# Side-chain replacements in a nanobody designed against a YlxP-like protein

The target is a YlxP-like protein from Chloroflexota, or possibly one domain of it.

Target sequence: MFVATCVITLELEGVRSLKEKRSIVKSVITRLQREFNLSVAEVDRQDAWGTAVIGLAAVGNDKAHLHRLLEKSVAWVESQRPDAPIADYSIEFL

Starting nanobody (VHH): EVQLVESGGGLVQAGGSLRLSCAASGFSSSTNLMYWYRQAPGKEREWVAAITYGGAANYADSVKGRFTISRDNSKNTVYLQMNSLKPEDTAVYYCNVLILVGSTDWDDYWGQGTQVTVSS

In silico complex, binder last:
Amino acid sequence: MFVATCVITLELEGVRSLKEKRSIVKSVITRLQREFNLSVAEVDRQDAWGTAVIGLAAVGNDKAHLHRLLEKSVAWVESQRPDAPIADYSIEFL
Amino acid sequence: EVQLVESGGGLVQAGGSLRLSCAASGFSSSTNLMYWYRQAPGKEREWVAAITYGGAANYADSVKGRFTISRDNSKNTVYLQMNSLKPEDTAVYYCNVLILVGSTDWDDYWGQGTQVTVSS
Repeated sequence: MFVATCVITLELEGVRSLKEKRSIVKSVITRLQREFNLSVAEVDRQDAWGTAVIGLAAVGNDKAHLHRLLEKSVAWVESQRPDAPIADYSIEFL
Repeated sequence: EVQLVESGGGLVQAGGSLRLSCAASGFSSSTNLMYWYRQAPGKEREWVAAITYGGAANYADSVKGRFTISRDNSKNTVYLQMNSLKPEDTAVYYCNVLILVGSTDWDDYWGQGTQVTVSS
């Protein structure tokens, strides 16, 4: 049994309020959960409106598959939200 | 038809450097992931580095600080700069691309590989 995590940091350029940030973050989380069947949450920096830190987790029996699933999720976010560029991401196995 | 052509492999002494290139053609989608993998004799293929279309990069722990992945989207080419090479870096290096072809469907393509040999 493998558990993999990913942390994505987004730059929210042009965001002017926490309300606007929360709308973007909720959309990203909901889409990731639906499209990739991942456990997803905002995990840090909740009160900062210029950045978002999103955590992803998946469980499986194939380490390579989990790694590629999380990499696909990162690239997918990049393609869906050009207004929220990815500043950094990391993938870890527990 | 998607084609991936690796180049830049060769024989180098430990501590040396090589730069690999992978020229990709046959797709125009801006939603793709480009990877470097490697496979040493008798071992499973292992992931080395990944880069998104926008340039977000990730590395295997064994190569962090020594290898740098980059891409030139105008040439649809990905590069792997390999510095401080060690004998354990000896492998066939493969270019791999994942291309989004629907809302959640990805096509997967592999190059033929380029041999890197690091002598002590």

The site is mainly helical, comprising target Glu35, Phe36 and much of the stretch from His67 to Gln80, with Ile86 in a loop and Tyr89 and Ile91 on a strand. Numbering is sequential along each chain and follows no antibody scheme. All structures and binding effects described here are predicted rather than measured. Each design is made from, and compared with, the best one so far, called the parent sequence.

## W106F

W106F, in CDR3, is likely an improvement. The tryptophan rests against target Lys72 alone, whereas phenylalanine also reaches Ala75 and Trp76, suggesting that the smaller ring fits this helical surface more easily. Elsewhere, binder Thr52 takes over from Ala56 against target Tyr89, and binder Leu33 leaves target Glu71. The replacement is carried forward.

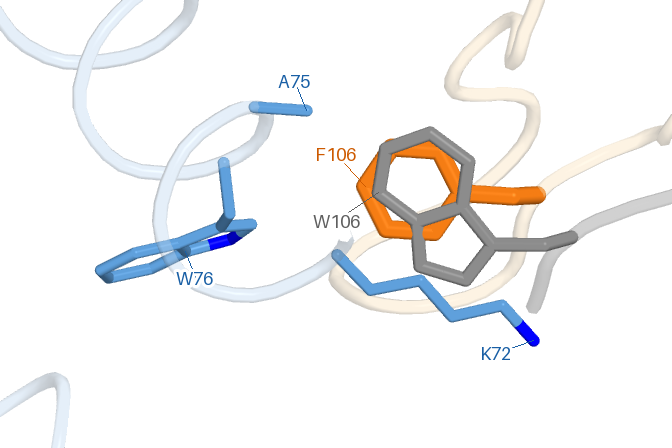
W106F beside target Lys72, Ala75 and Trp76, with the old side chain gray, the new one orange and target residues blue. In every panel, a dashed line is a polar contact in that particular model; a bond that most other predictions lack is treated as absent in the text.

## G102S

As a result of G102S, predicted affinity is neither gained nor lost. Neither glycine nor serine holds a lasting contact at this CDR3 position. Neighboring Ser103 gains a hydrogen bond to target Glu35 without evident benefit, and the parent sequence stands.

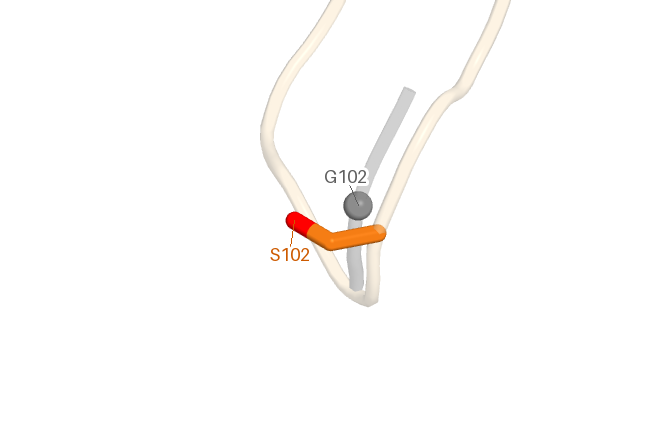
G102S, with no target residue near enough to be drawn.

## N96W

Carrying N96W, the modelled complex appears less stable than that of the parent sequence. In CDR3, Asn96 hydrogen-bonds to target Arg68, while tryptophan only lies against it. The arginine also loses its hydrogen bond with binder Tyr37, its packing with Leu98 and its salt bridge with Asp108. The bulky indole probably disrupts this polar network, and Asn96 stays.

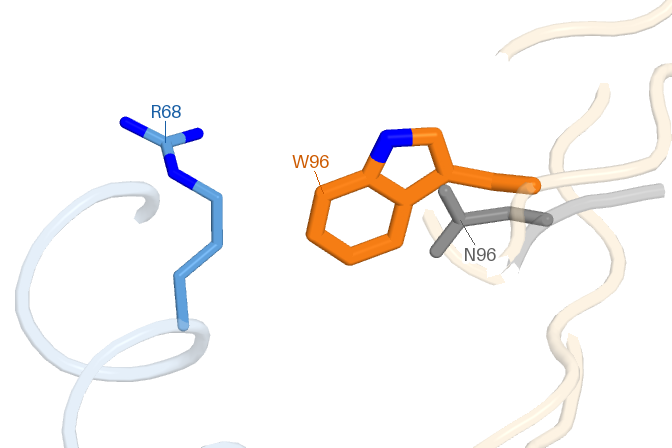
N96W beside target Arg68.

## L33V+L98Y

Relative to the parent sequence, L33V+L98Y makes the predicted interaction weaker. In CDR1, Leu33 covers target Val74, Ala75 and Glu78, but the shorter valine reaches only Ala75. In CDR3, Tyr98 keeps the leucine's contacts with target Arg68 and Lys72, adds Glu71 and hydrogen-bonds to Arg68, which loses its bond to binder Asn96. Either replacement could be responsible, and neither is kept.

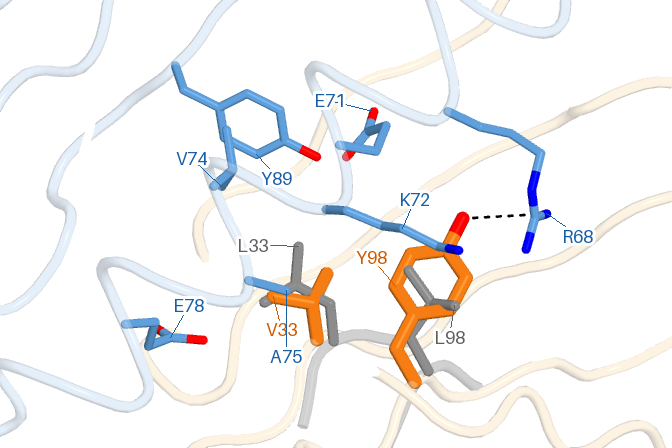
L33V+L98Y among target Arg68, Glu71, Lys72, Val74, Ala75, Glu78 and Tyr89.

## L98D

L98D is predicted to be an improvement. Leucine offers only nonpolar packing to target Arg68 and Lys72, whereas aspartate forms a salt bridge with the arginine and still lies against the lysine. A negative charge plausibly suits this basic patch. Among the surrounding adjustments, binder Tyr35 settles against target Arg68, and binder Phe106 leaves target Ala75 and Trp76. Asp98 joins the parent sequence.

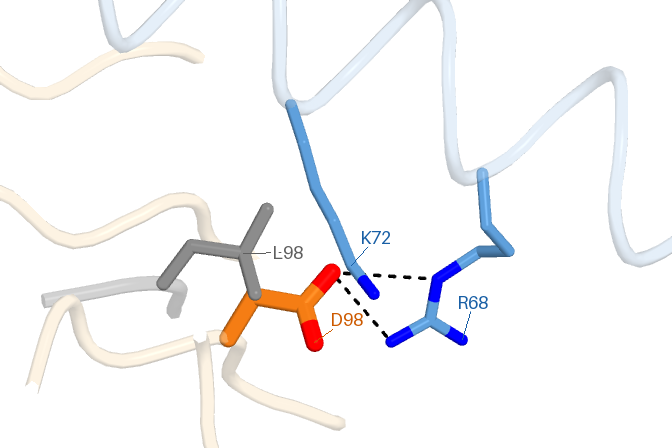
L98D beside target Arg68 and Lys72.

## T31I

With T31I, computed affinity is gained. Thr31 in CDR1 touches target Ser79, yet isoleucine has no persistent partner. Binder Leu33 picks up target Lys72, while binder Thr52 loses target Ala75. These small shifts do not explain the gain, but the replacement is retained.

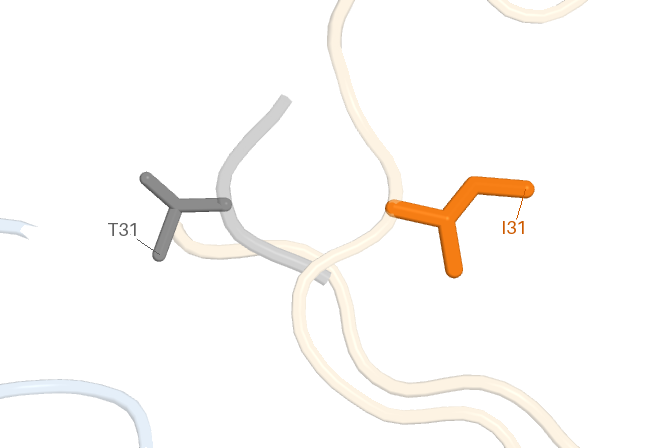
T31I, with the old binder laid onto the new pose and no target residue close enough to show.

## Y35Q+Y53T

With Y35Q+Y53T, the modelled complex appears far less stable than that of the parent sequence. Tyr35 in CDR1 hydrogen-bonds to target Arg68 and lies against both Arg68 and Glu71, which glutamine scarcely reaches. The arginine also loses its bond to binder Tyr37, though it gains a salt bridge with Asp108. In CDR2, Thr53 preserves the backbone hydrogen bond to target Glu78. Position 35 is thus the likelier cause, although the pair cannot establish this. Both replacements are dropped.

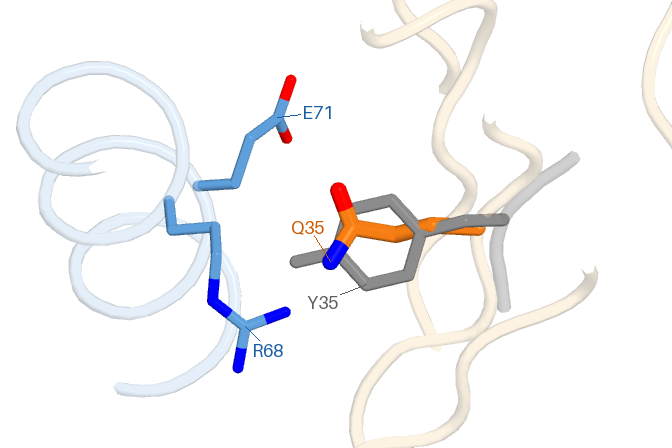
Y35Q beside target Arg68 and Glu71.

## T52N

T52N makes the predicted interaction much weaker than that of the parent sequence. Thr52 in CDR2 hydrogen-bonds to target Glu78, while asparagine merely rests against it, and binder Tyr35 loses its bond to target Arg68. Although also polar, the amide apparently cannot reproduce the geometry of the hydroxyl. Threonine stays.

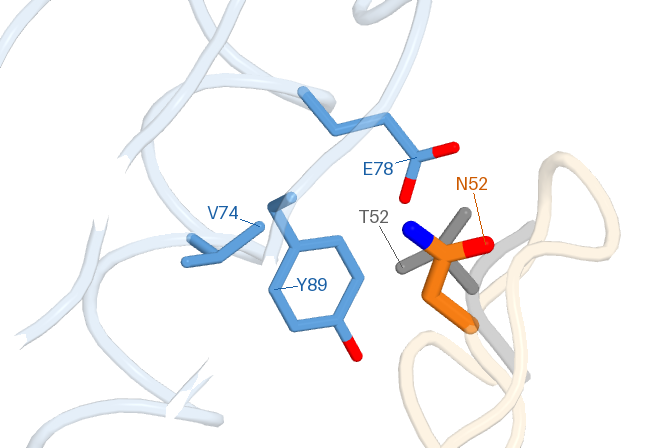
T52N with target Val74, Glu78 and Tyr89.

## D108L

D108L is likely a major setback. In the parent sequence, Asp108 of CDR3 only grazes target Arg68. Leucine makes no lasting contact, the pose shifts, and binder Tyr35 and Tyr37 both lose their hydrogen bonds to the arginine. The carboxylate may support this cluster electrostatically even without close contact, and it is kept.

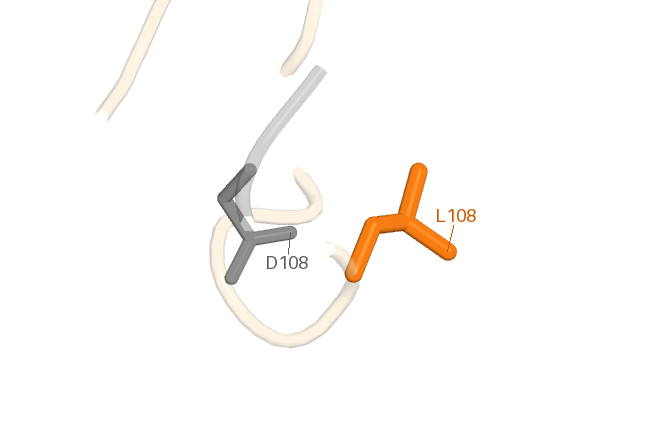
D108L, with the old binder superposed on the new pose and no target residue within drawing range.

## T104Q

As a result of T104Q, predicted affinity is lost. Thr104 in CDR3 nestles against target Glu35, Phe36 and Trp76, whereas glutamine only brushes Glu35, Phe36, Asn37 and Leu69. Binder Tyr35 and Tyr37 lose their bonds to target Arg68, though binder Thr52 and Leu100 gain contact with target Ala75. The longer, flexible side chain seems to fit this aromatic patch poorly and is not adopted.

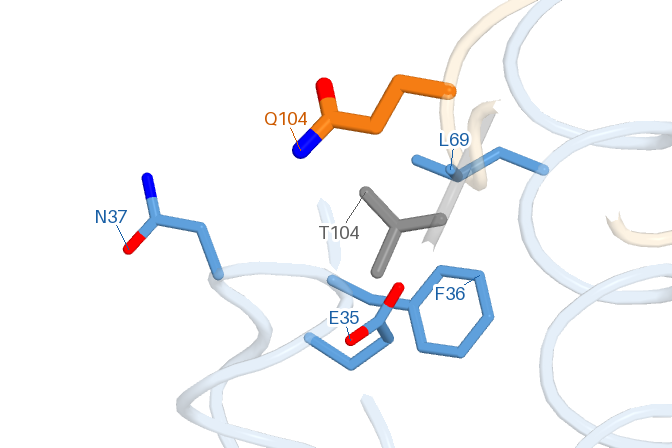
T104Q with target Glu35, Phe36, Asn37 and Leu69, the old binder laid onto the new pose.

## A50R

Carrying A50R, the complex is predicted to be far less stable. Ala50 in CDR2 lies just within reach of target Glu71 and Tyr89. Arginine might seem a natural partner for the glutamate, but the design cannot be placed reliably on the target, so its contacts are unknown. Lack of room is one possible cause. Alanine remains.

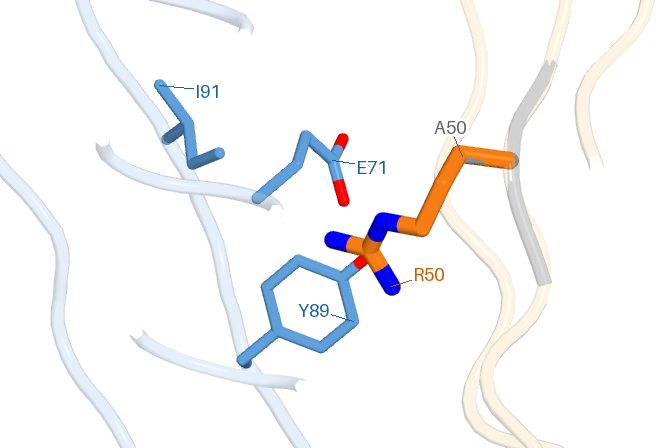
A50R laid onto the earlier design's pose, with target Glu71, Tyr89 and Ile91.

## Y53N

Relative to the parent sequence, Y53N makes the computed interaction neither stronger nor weaker. Both residues hydrogen-bond to target Glu78 through the CDR2 backbone, as threonine did earlier, which suggests that the side chain matters little here. The parent sequence is unchanged.

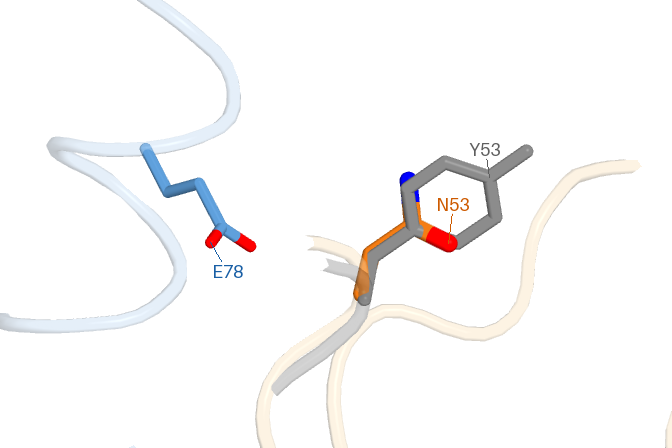
Y53N beside target Glu78.

## T52G

T52G is expected to be a large setback. Glycine has no hydroxyl to offer target Glu78 and hardly contacts it, while the other contacts persist. Since asparagine and glycine both lose this hydrogen bond and both fare badly, the bond probably anchors CDR2. Thr52 is again retained.

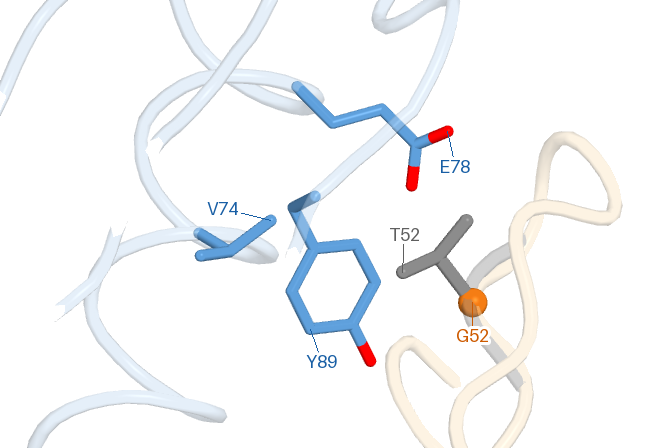
T52G with target Val74, Glu78 and Tyr89.

## S30R+A57T

S30R+A57T brings a gain in predicted affinity. Position 30 in CDR1 has no regular target partner as serine or arginine, and position 57 in CDR2 only skims target Tyr89 as alanine or threonine. The contacts offer no explanation, and neither replacement can be credited alone. Both enter the parent sequence.

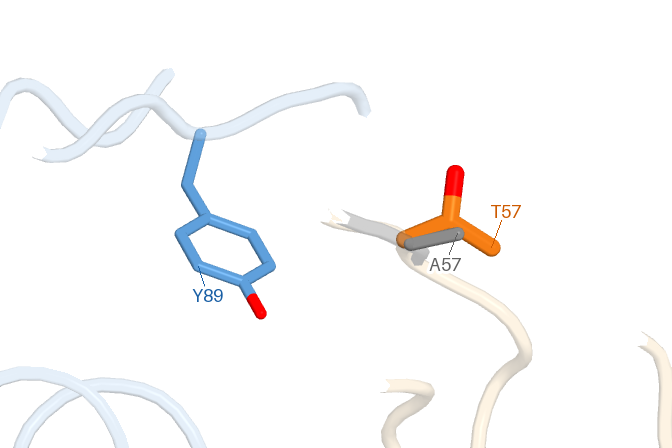
A57T beside target Tyr89.

## L33F+G54L

Carrying L33F+G54L, the modelled complex appears much less stable. In the parent sequence, Leu33 of CDR1 fits against target Glu71, Lys72 and Ala75, and the Gly54 backbone in CDR2 bonds to target Glu78. The new design has no trustworthy pose. Added bulk at either position could crowd the interface or distort a loop, and the pair is discarded.

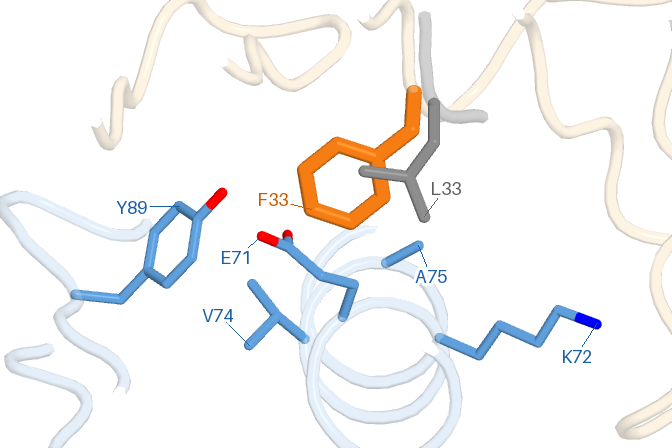
L33F among target Glu71, Lys72, Val74, Ala75 and Tyr89.

## S103P+T104P

S103P+T104P leaves the predicted interaction about as strong as that of the parent sequence. In CDR3, Pro103 trades the serine's backbone hydrogen bond to target Trp76 for packing against Glu35, Phe36 and Trp76. Of those three target residues, all formerly touched by binder Thr104, Pro104 keeps only Phe36, which binder Phe106 now also meets. Gains and losses seem to cancel, and the prolines are not adopted.

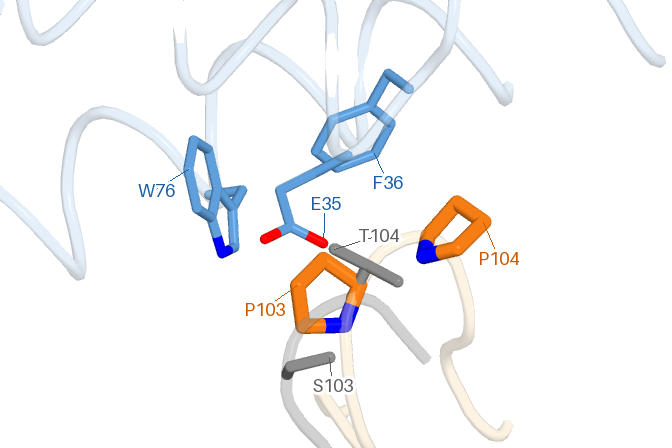
S103P+T104P with target Glu35, Phe36 and Trp76.

## Y35D

Y35D is likely a setback. Aspartate loses the tyrosine's contacts with target Arg68 and Glu71, and binder Leu33 withdraws from target Lys72 and Ala75. New salt bridges, from binder Asp98 to target Lys72 and binder Asp108 to target Arg68, do not compensate. As the glutamine design also suggests, this position seems to need the reach of the ring. Tyr35 stays.

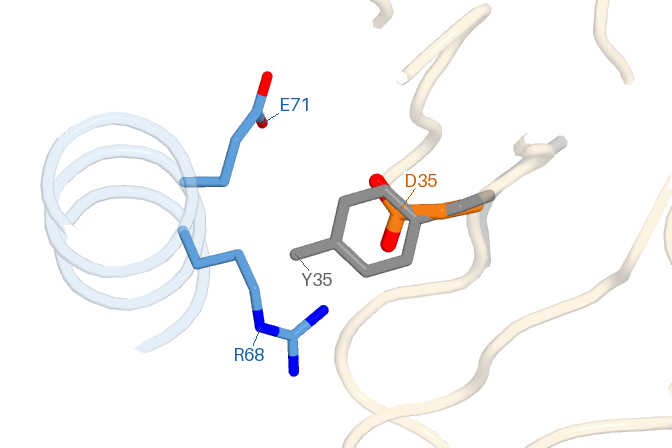
Y35D beside target Arg68 and Glu71.

## S103R

As a result of S103R, computed affinity is essentially unchanged. Arginine keeps the backbone hydrogen bond to target Trp76 and adds a salt bridge to target Glu35. The cost of desolvating and ordering a long charged side chain may offset that attraction. The parent sequence stands.

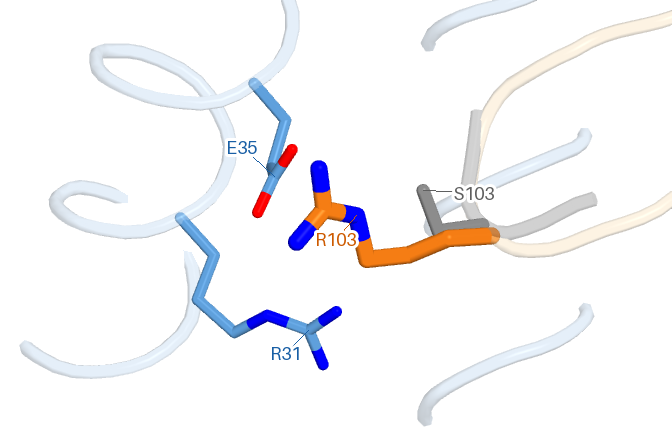
S103R with target Arg31 and Glu35.

## S30R+T31I+A57T+L98D+W106F

The best design combines these five replacements and is predicted to bind far better than the starting nanobody.

Final sequence: EVQLVESGGGLVQAGGSLRLSCAASGFSSRINLMYWYRQAPGKEREWVAAITYGGATNYADSVKGRFTISRDNSKNTVYLQMNSLKPEDTAVYYCNVDILVGSTDFDDYWGQGTQVTVSS

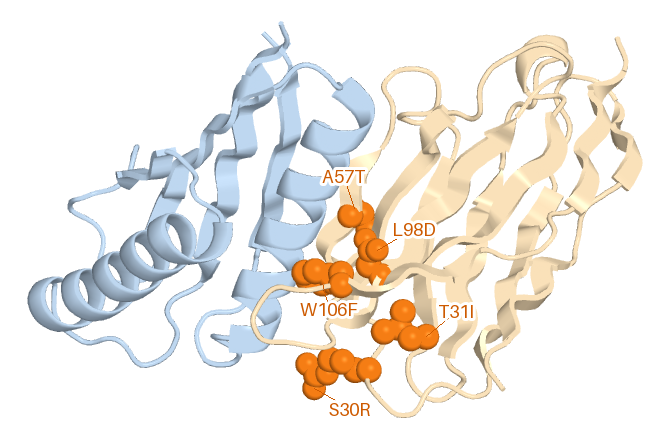
The final complex, with the target pale blue, the binder pale orange and side chains that differ from the start as orange spheres.

The predictions favor a binder organized around two charged target residues. Target Arg68 is best surrounded by hydrogen-bonding and acidic side chains, here binder Tyr35, Tyr37, Asn96 and Asp98, with Asp108 nearby. Target Glu78 calls for the hydroxyl of binder Thr52 and the backbone of positions 53 and 54. Around these anchors, the favored packing places binder Leu33 on the target helix, Phe106 against target Lys72 and a compact residue at position 104 against target Phe36. Binder Ile31 and the Arg30 and Thr57 pair are also favored, for reasons the contacts leave open.

Binder positions 53, 102 and 103 tolerate the single replacements tried, and extra polar contacts to target Glu35 bring no predicted gain. The models disfavor bulky residues at binder positions 50 and 96, enlarging 33 and 54 together, shortening Tyr35, placing glutamine at 104, and removing the Thr52 hydroxyl or the Asp108 charge.